# Fitting a minibinder to a bacterial response regulator domain

An exposed leucine near the end of a helix gives this site its most distinctive feature, a greasy knob flanked by glutamates. The target is a response regulatory domain-containing protein from unclassified Betaproteobacteria, and the binder is a helical miniprotein of 65 residues. The structures here are computed, and every change in binding is a prediction rather than a measurement.

Target sequence: MATNILVVDDNPDLGLTLKLALELEGYAAEIATTGTEALARQRQNPAHVVITDIFMPDSDGFELIGTVKREFPATRIIVMSGGGQKLKRDYLSSAELMGVDATLQKPFEIGDLLKVLKSF

Starting binder: MKRSKLIRRIERLRRLIRRRRKRKRRGFDDETLFFFFQVAKLIERKIRRGEPVEEILEKLLELAQ

Predicted structure:
Amino acid sequence: MATNILVVDDNPDLGLTLKLALELEGYAAEIATTGTEALARQRQNPAHVVITDIFMPDSDGFELIGTVKREFPATRIIVMSGGGQKLKRDYLSSAELMGVDATLQKPFEIGDLLKVLKSF
Amino acid sequence: MKRSKLIRRIERLRRLIRRRRKRKRRGFDDETLFFFFQVAKLIERKIRRGEPVEEILEKLLELAQ
């Protein structure tokens, strides 16, 4: 049974690129471009791992994390964050306080993501 | 698919990615380009190992157009 992953990022090209990388490594992966879409997908087919960007202009990434942790306590959460140095530090620190399973600063090596996935 | 044909398709993928870098309005952002090139390197390693890549490579080629 393949681990299924939900990738959440408002940039559909980035999401699809990550999905294809994950599929190349044998994972099942789906994408969502908003927190609302991500929750709808998660409720319909709960992923083993949610990989989400915190900064999504039309969605609150922290609200997504909170809801997934509450409704799907077995789902692992990896947070990725880009943006300016000041903004990305504040976002990642907040995600760590929420107890997410891992944080990655964009741009990150795909090998680092794979290492985190294999640790679960 | 033959290894030489897969290598030529990777070379086409890199050309398409470089074209996307030059197109500010419809191009990939820097984060996407970074991941795209990393996936291309991953595919090259899998080709050297004889691992199957054709389906994912085709999807990447479609994305890059």

The knob is the target's Leu24, on a helix that also presents Asp13, Leu14, Thr17, Leu20, Ala21 and Glu25. Alongside it runs a second target segment, from Lys106 to Ile110. The binder's second helix lies across both, while its third follows the target's Leu16, Leu20 and Leu24. Each design is made from the running best, initially the starting binder, and compared with it.

## 1. Q38D

Q38D is predicted to improve binding. In the binder's second helix, Gln38 hydrogen-bonds to the target backbone at Phe108 and Ile110 and packs against Glu109 and Ile110. The shorter aspartate keeps only the Ile110 contacts, while the binder's Phe34 gains the target's Phe108 and Glu109, and its Phe35 reaches Lys106.

Ile110 sits at the start of a target helix, where unpaired backbone NH groups welcome a carboxylate. Aspartate may be capping that helix while letting its neighbours settle closer. This design becomes the running best.

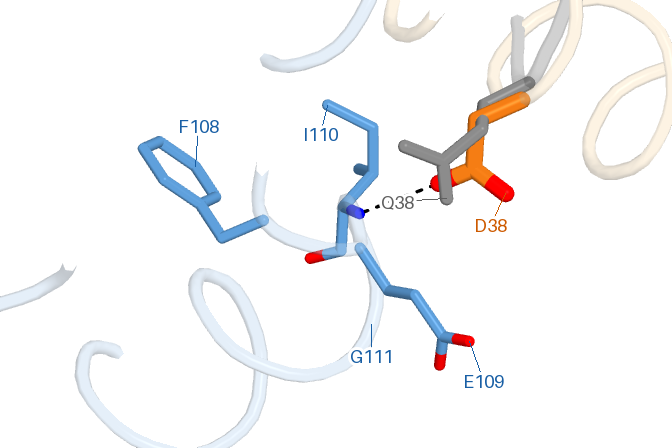
Q38D beside the target's Phe108, Glu109, Ile110 and Gly111, with the old side chain gray, the new one orange and target residues blue. Only one of the repeated predictions is pictured each time, with dashes for its possible hydrogen bonds; the text counts only contacts that most of the models share.

## 2. K46R and I56V

With K46R and I56V, the design is predicted to bind much more weakly. Arg46, in the second helix, keeps the lysine's packing on the target's Leu24 and its salt bridge to Glu25, and adds a hydrogen bond to the Leu24 backbone. Val56, in the third helix, still meets the target's Leu20 and Leu24.

Elsewhere, the binder's Ile43 leaves Leu24 and its Phe35 leaves Pro107. These conservative mutations may together disturb the fit, though the contacts hardly explain so large a loss. Neither is kept.

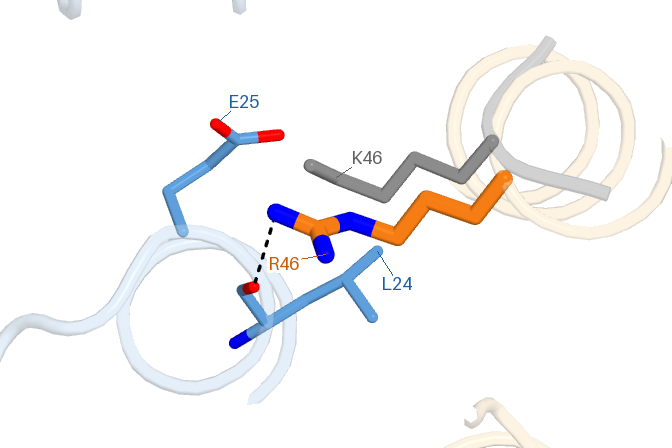
K46R beside the target's Leu24 and Glu25.

## 3. R26G and F35T

The pair R26G and F35T is predicted to tighten binding. Binder position 26 lies in a loop and makes no steady target contact as either residue. Phe35, in the second helix, spans the target's Leu14, Leu18, Lys106, Pro107, Phe108 and Ile110, whereas threonine touches just Leu14, Thr17 and Leu18.

The binder's Asp38 also picks up Glu109, and its Leu63 picks up Thr17. A smaller side chain may let the helices seat better, or glycine may relax the loop; their shares cannot be separated. Both mutations join the running best.

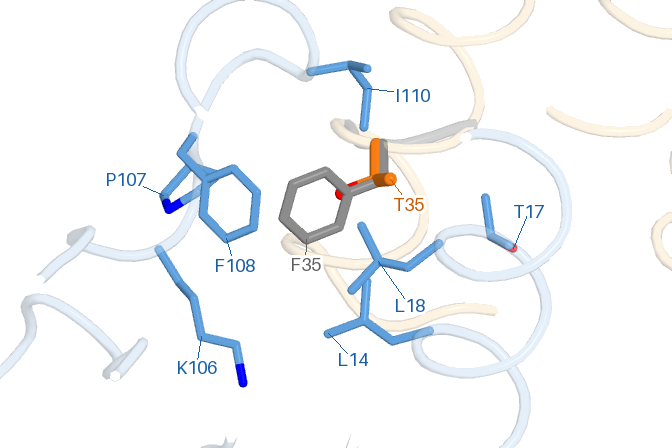
F35T among the target's Leu14, Thr17, Leu18, Lys106, Pro107, Phe108 and Ile110.

## 4. E55R

Predicted binding is essentially unchanged by E55R. This position in the binder's third helix has no steady target contact with either charge. The target's Glu23 is in the neighbourhood, but arginine forms no salt bridge with it, which probably explains why the reversal buys nothing. Glu55 stays.

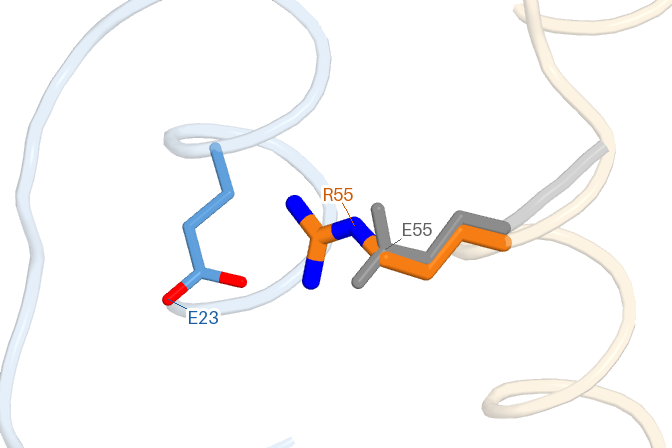
E55R with the target's Glu23.

## 5. F28M and I56V

Combining F28M with I56V is predicted to impair binding. Methionine in the binder's loop packs on the target's Asp13 as phenylalanine does, and Val56 retains Leu20 and Leu24. The binder's Arg20 gains a salt bridge to Asp13 and its Val53 meets Leu24, while its Ile43 loses that leucine.

Both designs containing Val56 are predicted to bind more weakly, so the missing methyl group may matter, but each carries a second mutation. The running best stands.

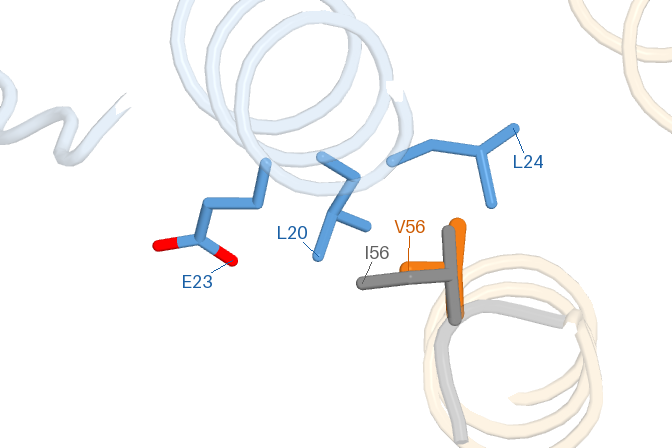
I56V against the target's Leu20, Glu23 and Leu24.

## 6. R14M

R14M is predicted to weaken binding. The position belongs to the binder's first helix, and neither side chain steadily touches the target, so the contacts offer no explanation. Losing a positive charge could affect the binder's own fold or its distant attraction to an acidic site. Arg14 is retained.

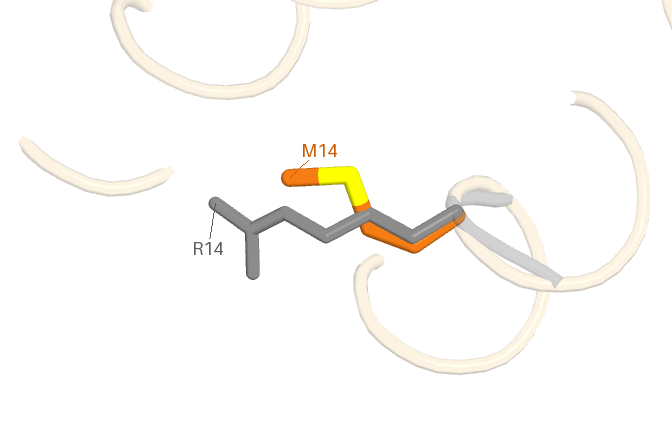
R14M on the binder, with no target residue near enough to draw.

## 7. I56Y

The I56Y design is predicted to bind more weakly. The binder's Ile56 packs against both Leu20 and Leu24, which lie a turn apart on the target helix. Tyrosine keeps Leu24 but trades Leu20 for Glu23.

The ring seems too long for the space between the leucines and ends up against a more polar neighbour. A compact aliphatic side chain appears the better match, and Ile56 stays.

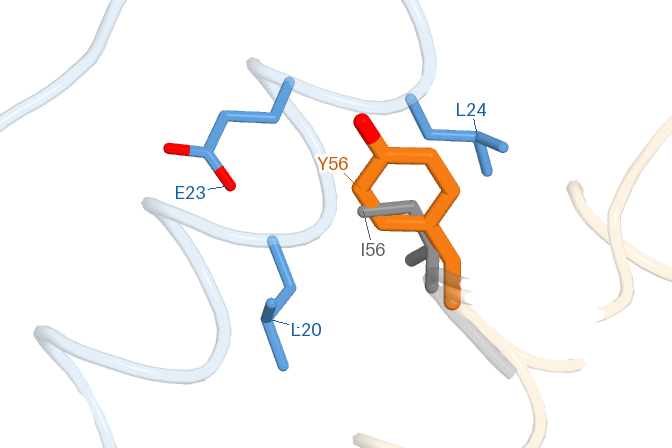
I56Y beside the target's Leu20, Glu23 and Leu24.

## 8. V39L and L63R

Together, V39L and L63R leave predicted binding about where it is. Leu39, in the second helix, adds the target's Thr17 to the valine's contacts with Ala21 and Ile110. Near the end of the third helix, Arg63 keeps the target's Leu16, gives up Thr17 and forms a salt bridge with Asp13.

The binder's Thr35 gains Ile110, while its Ile43 loses Leu24. The exchanges may cancel, and an exposed salt bridge often earns little because water solvates both charges well. Neither mutation is carried forward.

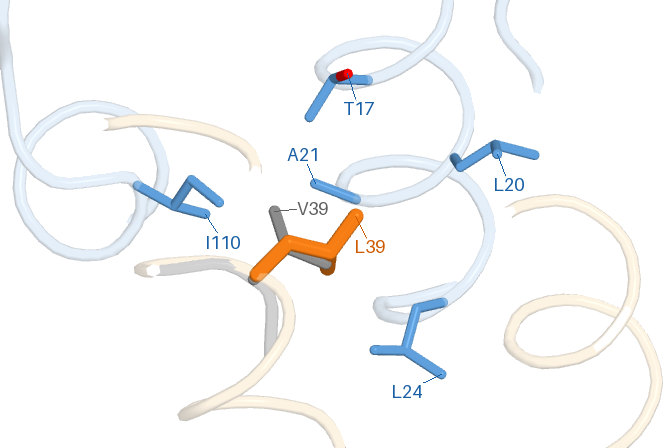
V39L among the target's Thr17, Leu20, Ala21, Leu24 and Ile110.

## 9. V53I

V53I is predicted to impair binding. Val53, in the loop before the binder's third helix, only grazes the target's Leu24, and isoleucine packs against it properly. That added contact does not explain the loss. Several binder side chains already surround this leucine, so the extra bulk may crowd them or strain the loop. The valine remains.

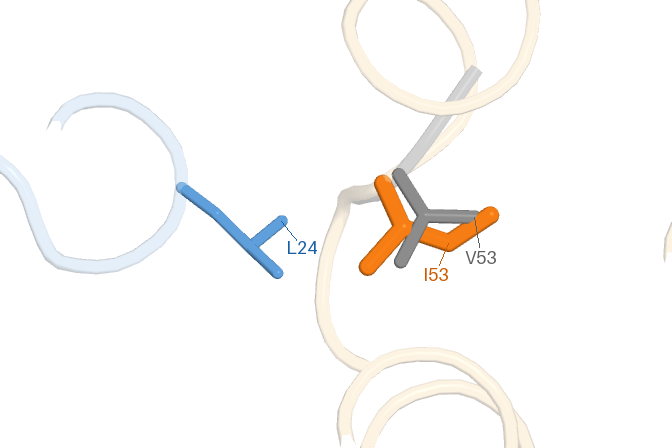
V53I next to the target's Leu24.

## 10. E31Y and D38N

With E31Y and D38N, predicted binding weakens. Glu31, early in the binder's second helix, forms a salt bridge with the target's Lys106; tyrosine replaces this with packing on Gly82, Lys106 and Pro107. Asn38 keeps the aspartate's contacts, including the Ile110 backbone bond, and adds a hydrogen bond to Glu109.

Both mutations remove a negative charge. A neutral amide could be a poorer helix cap, or the tyrosine could fit awkwardly, but the pair does not tell us which. Both acids stay.

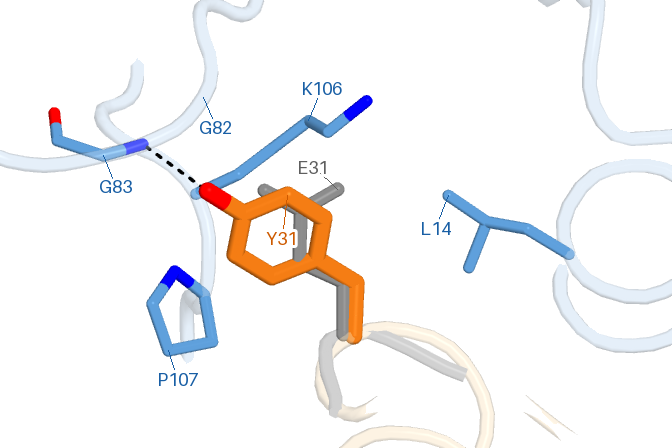
E31Y near the target's Leu14, Gly82, Gly83, Lys106 and Pro107.

## 11. T35F and K59I

The design carrying T35F and K59I is predicted to bind more weakly. The restored Phe35 reaches the target's Phe108 and Ile110, keeps Leu14 and Leu18, and drops Thr17. Ile59, in the third helix, packs on the target's Leu20 as lysine does.

The binder's Ile56 gains Glu23, but its Phe36 and Leu63 lose Thr17 and its Asp38 loses Glu109. This undoes the neighbouring gains of design 3, suggesting that the ring props the surfaces apart, although K59I could also contribute. The running best is unchanged.

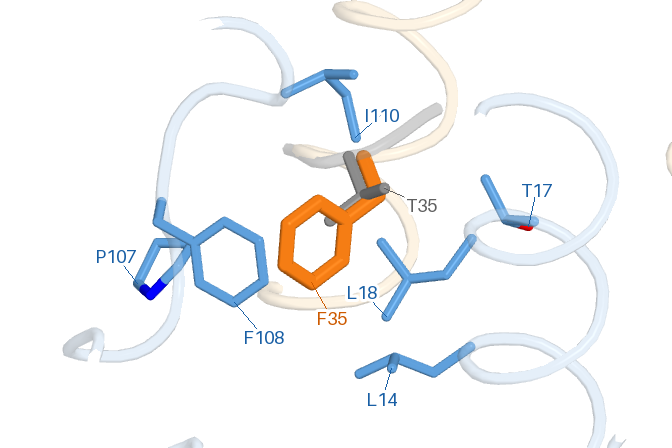
T35F among the target's Leu14, Thr17, Leu18, Pro107, Phe108 and Ile110.

## 12. K46P

K46P is predicted to impair binding severely. Lysine lays its hydrocarbon stem on the target's Leu24 and offers its charge to Glu25, while proline makes no steady contact. Farther back along the helix, the binder's Asp38 loses Glu109 and its Val39 loses Ile110.

Proline also lacks the backbone NH needed for helical hydrogen bonding, so the damage probably combines a lost anchor with a distorted helix. Lys46 stays.

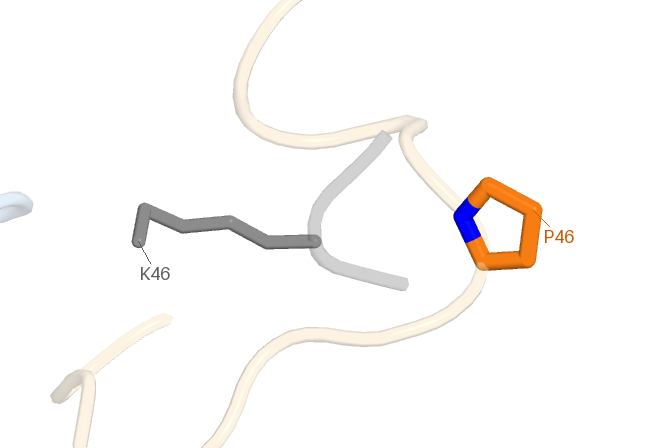
K46P with the old binder laid onto the new pose and no target residue close enough to draw.

## 13. L63F

L63F makes no appreciable difference to predicted binding. Phenylalanine keeps the leucine's contacts with the target's Leu16 and Thr17 and extends to Asp13. The binder's Val53 also meets Leu24, and its Ile56 meets Glu23. This edge of the interface seems open enough to accept a ring without rewarding it, and Leu63 is retained.

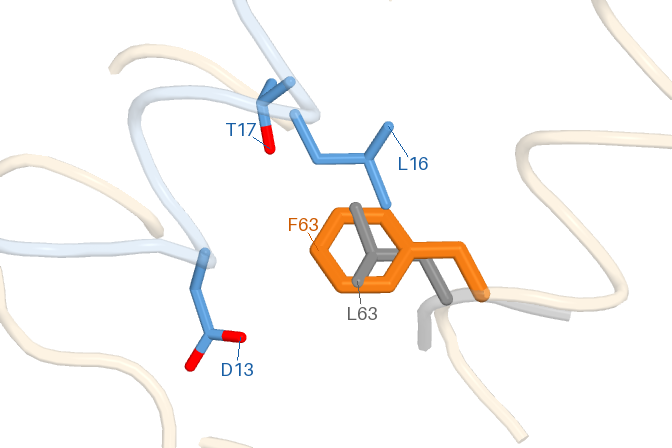
L63F beside the target's Asp13, Leu16 and Thr17.

## 14. K46I and L63N

Pairing K46I with L63N is predicted to weaken binding greatly. The variant has no reliable docked arrangement, so its contacts cannot be read. Isoleucine cannot reproduce the lysine's salt bridge to the target's Glu25, and asparagine offers little nonpolar surface for Leu16 and Thr17. Weakening both spots might unseat the binder, but that is conjecture. Both mutations are discarded.

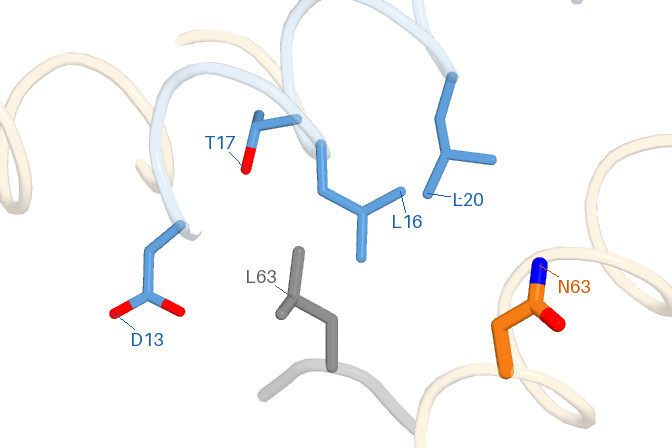
L63N, with the variant laid onto the earlier design's pose, near the target's Asp13, Leu16, Thr17 and Leu20.

## 15. F36M and L42I

The combination of F36M and L42I is predicted to improve binding. Both lie in the second helix. Methionine keeps the phenylalanine's packing on the target's Thr17, while position 42 switches partners: leucine touches Leu24 and Glu25, and isoleucine touches Ile110.

The binder's Thr35 loses Leu18 and its Leu63 loses Thr17, so any benefit seems to lie in the quality of the fit. Flexible methionine may suit Thr17, or isoleucine may find a better nonpolar partner. Both enter the running best.

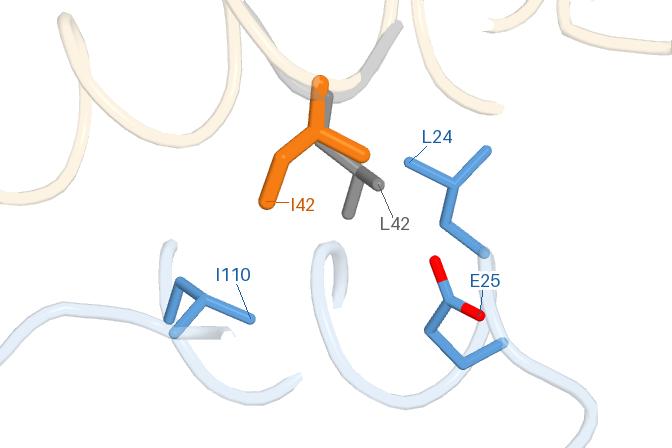
L42I with the target's Leu24, Glu25 and Ile110.

## 16. F28L and I42T

With F28L and I42T, the binder is predicted to hold more weakly. Leu28 still packs on the target's Asp13, but Thr42 leaves Ile110 for Leu24. The binder's Val39 also loses Ile110, its Thr32 loses the hydrogen bond to Asn11, and its Thr35 shifts from Leu14 to Ile110. Its Leu63 gains Asp13.

A polar threonine may serve this greasy patch poorly, though the smaller loop residue could equally unsettle the interface. Neither is kept.

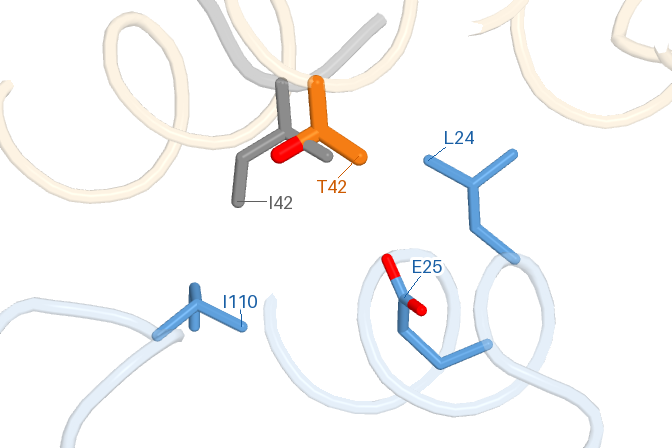
I42T with the target's Leu24, Glu25 and Ile110.

## 17. L60S and L63R

L60S with L63R is predicted to bind far more weakly. These third-helix leucines cover the target's Leu20 and Leu16, respectively. Both replacements turn to Glu23, serine through a hydrogen bond and arginine through a salt bridge that brings it near the target's like-charged Lys19.

The pose shifts, with new contacts including the binder's Arg21 to Asp13, while its Met36, Asp38 and Val39 lose Thr17, Glu109 and Ile110, respectively. Since Arg63 appears tolerated in design 8, suspicion falls on losing Leu60, or both leucines together. The running best holds.

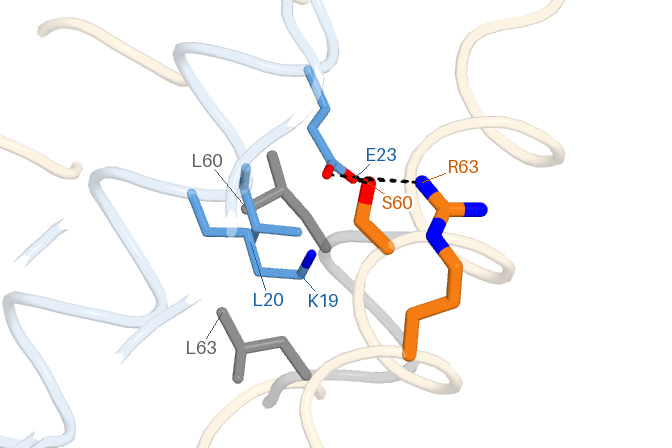
L63R and L60S near the target's Lys19, Leu20 and Glu23, with the old binder laid onto the new pose.

## 18. E31A and V39L

Predicted binding stays about level with E31A and V39L. Ala31 gives up the salt bridge and merely brushes the target's Leu14, Lys106 and Pro107. Leu39 adds Leu20 to its contacts with Ala21 and Ile110, while the binder's Thr35 gains Ile110 and its Asp38 loses Glu109.

Either the Lys106 salt bridge is worth little or the new packing offsets its loss. Neither mutation is adopted.

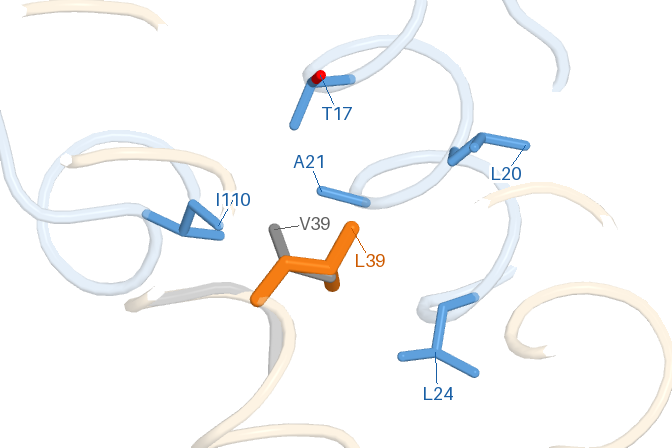
V39L surrounded by the target's Thr17, Leu20, Ala21, Leu24 and Ile110.

## 19. F34G

F34G is predicted to impair binding. The binder's Phe34 lies across the target's Pro107, Phe108 and Glu109, and glycine leaves that loop without its partner. The binder's Asp38 and Val39 lose Glu109 and Ile110, respectively, though its Glu31 gains Leu14 and its Thr35 gains Ile110.

Aromatic rings pack well against proline, and glycine tends to loosen helices, so both effects probably count. Phe34 stays.

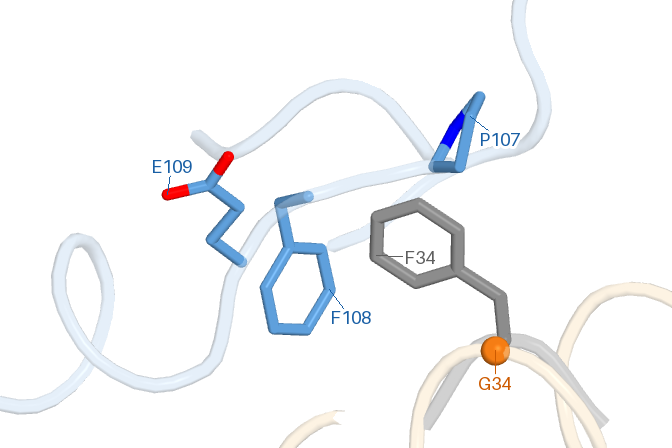
F34G beside the target's Pro107, Phe108 and Glu109.

## The resulting binder

The best overall is design 15, carrying R26G, F35T, F36M, Q38D and L42I. It has a confidently modelled interface and is predicted to bind much more tightly than the starting binder.

Final binder: MKRSKLIRRIERLRRLIRRRRKRKRGGFDDETLFTMFDVAKIIERKIRRGEPVEEILEKLLELAQ

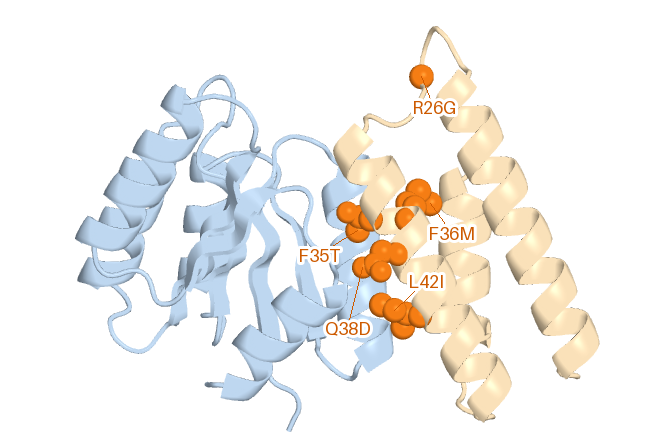
The whole final complex, with the target pale blue, the binder pale orange and side chains that differ from the start as orange spheres.

## What this target wants

Along the target helix, the predictions favor close-fitting aliphatic side chains. The binder's Ile43, Ile56 and Leu60 cover the patch formed by Leu20 and Leu24, and Lys46 supplies both a nonpolar stem for Leu24 and a charge for Glu25. Position 63, over Leu16, is more accommodating.

On the other side, they favor an aromatic ring at binder position 34 over Pro107, a short acid at 38 for the Ile110 backbone, and aliphatic residues at 39 and 42 against Ile110. Between the two patches, Thr35 and Met36 are preferred to the original phenylalanines, although each arrives with another mutation. The binder's Asp29 and Thr32 keep their hydrogen bonds to Asn11 throughout the comparison of start and finish.

The predictions argue against extra bulk at 53 or 56, proline at 46, glycine at 34, and polar replacements for both third-helix leucines at 60 and 63. Even Arg14, away from the interface, seems worth keeping. Added contacts are an unreliable guide here, and the favored side chains appear to be those that let the binder's helices sit comfortably on both patches at once.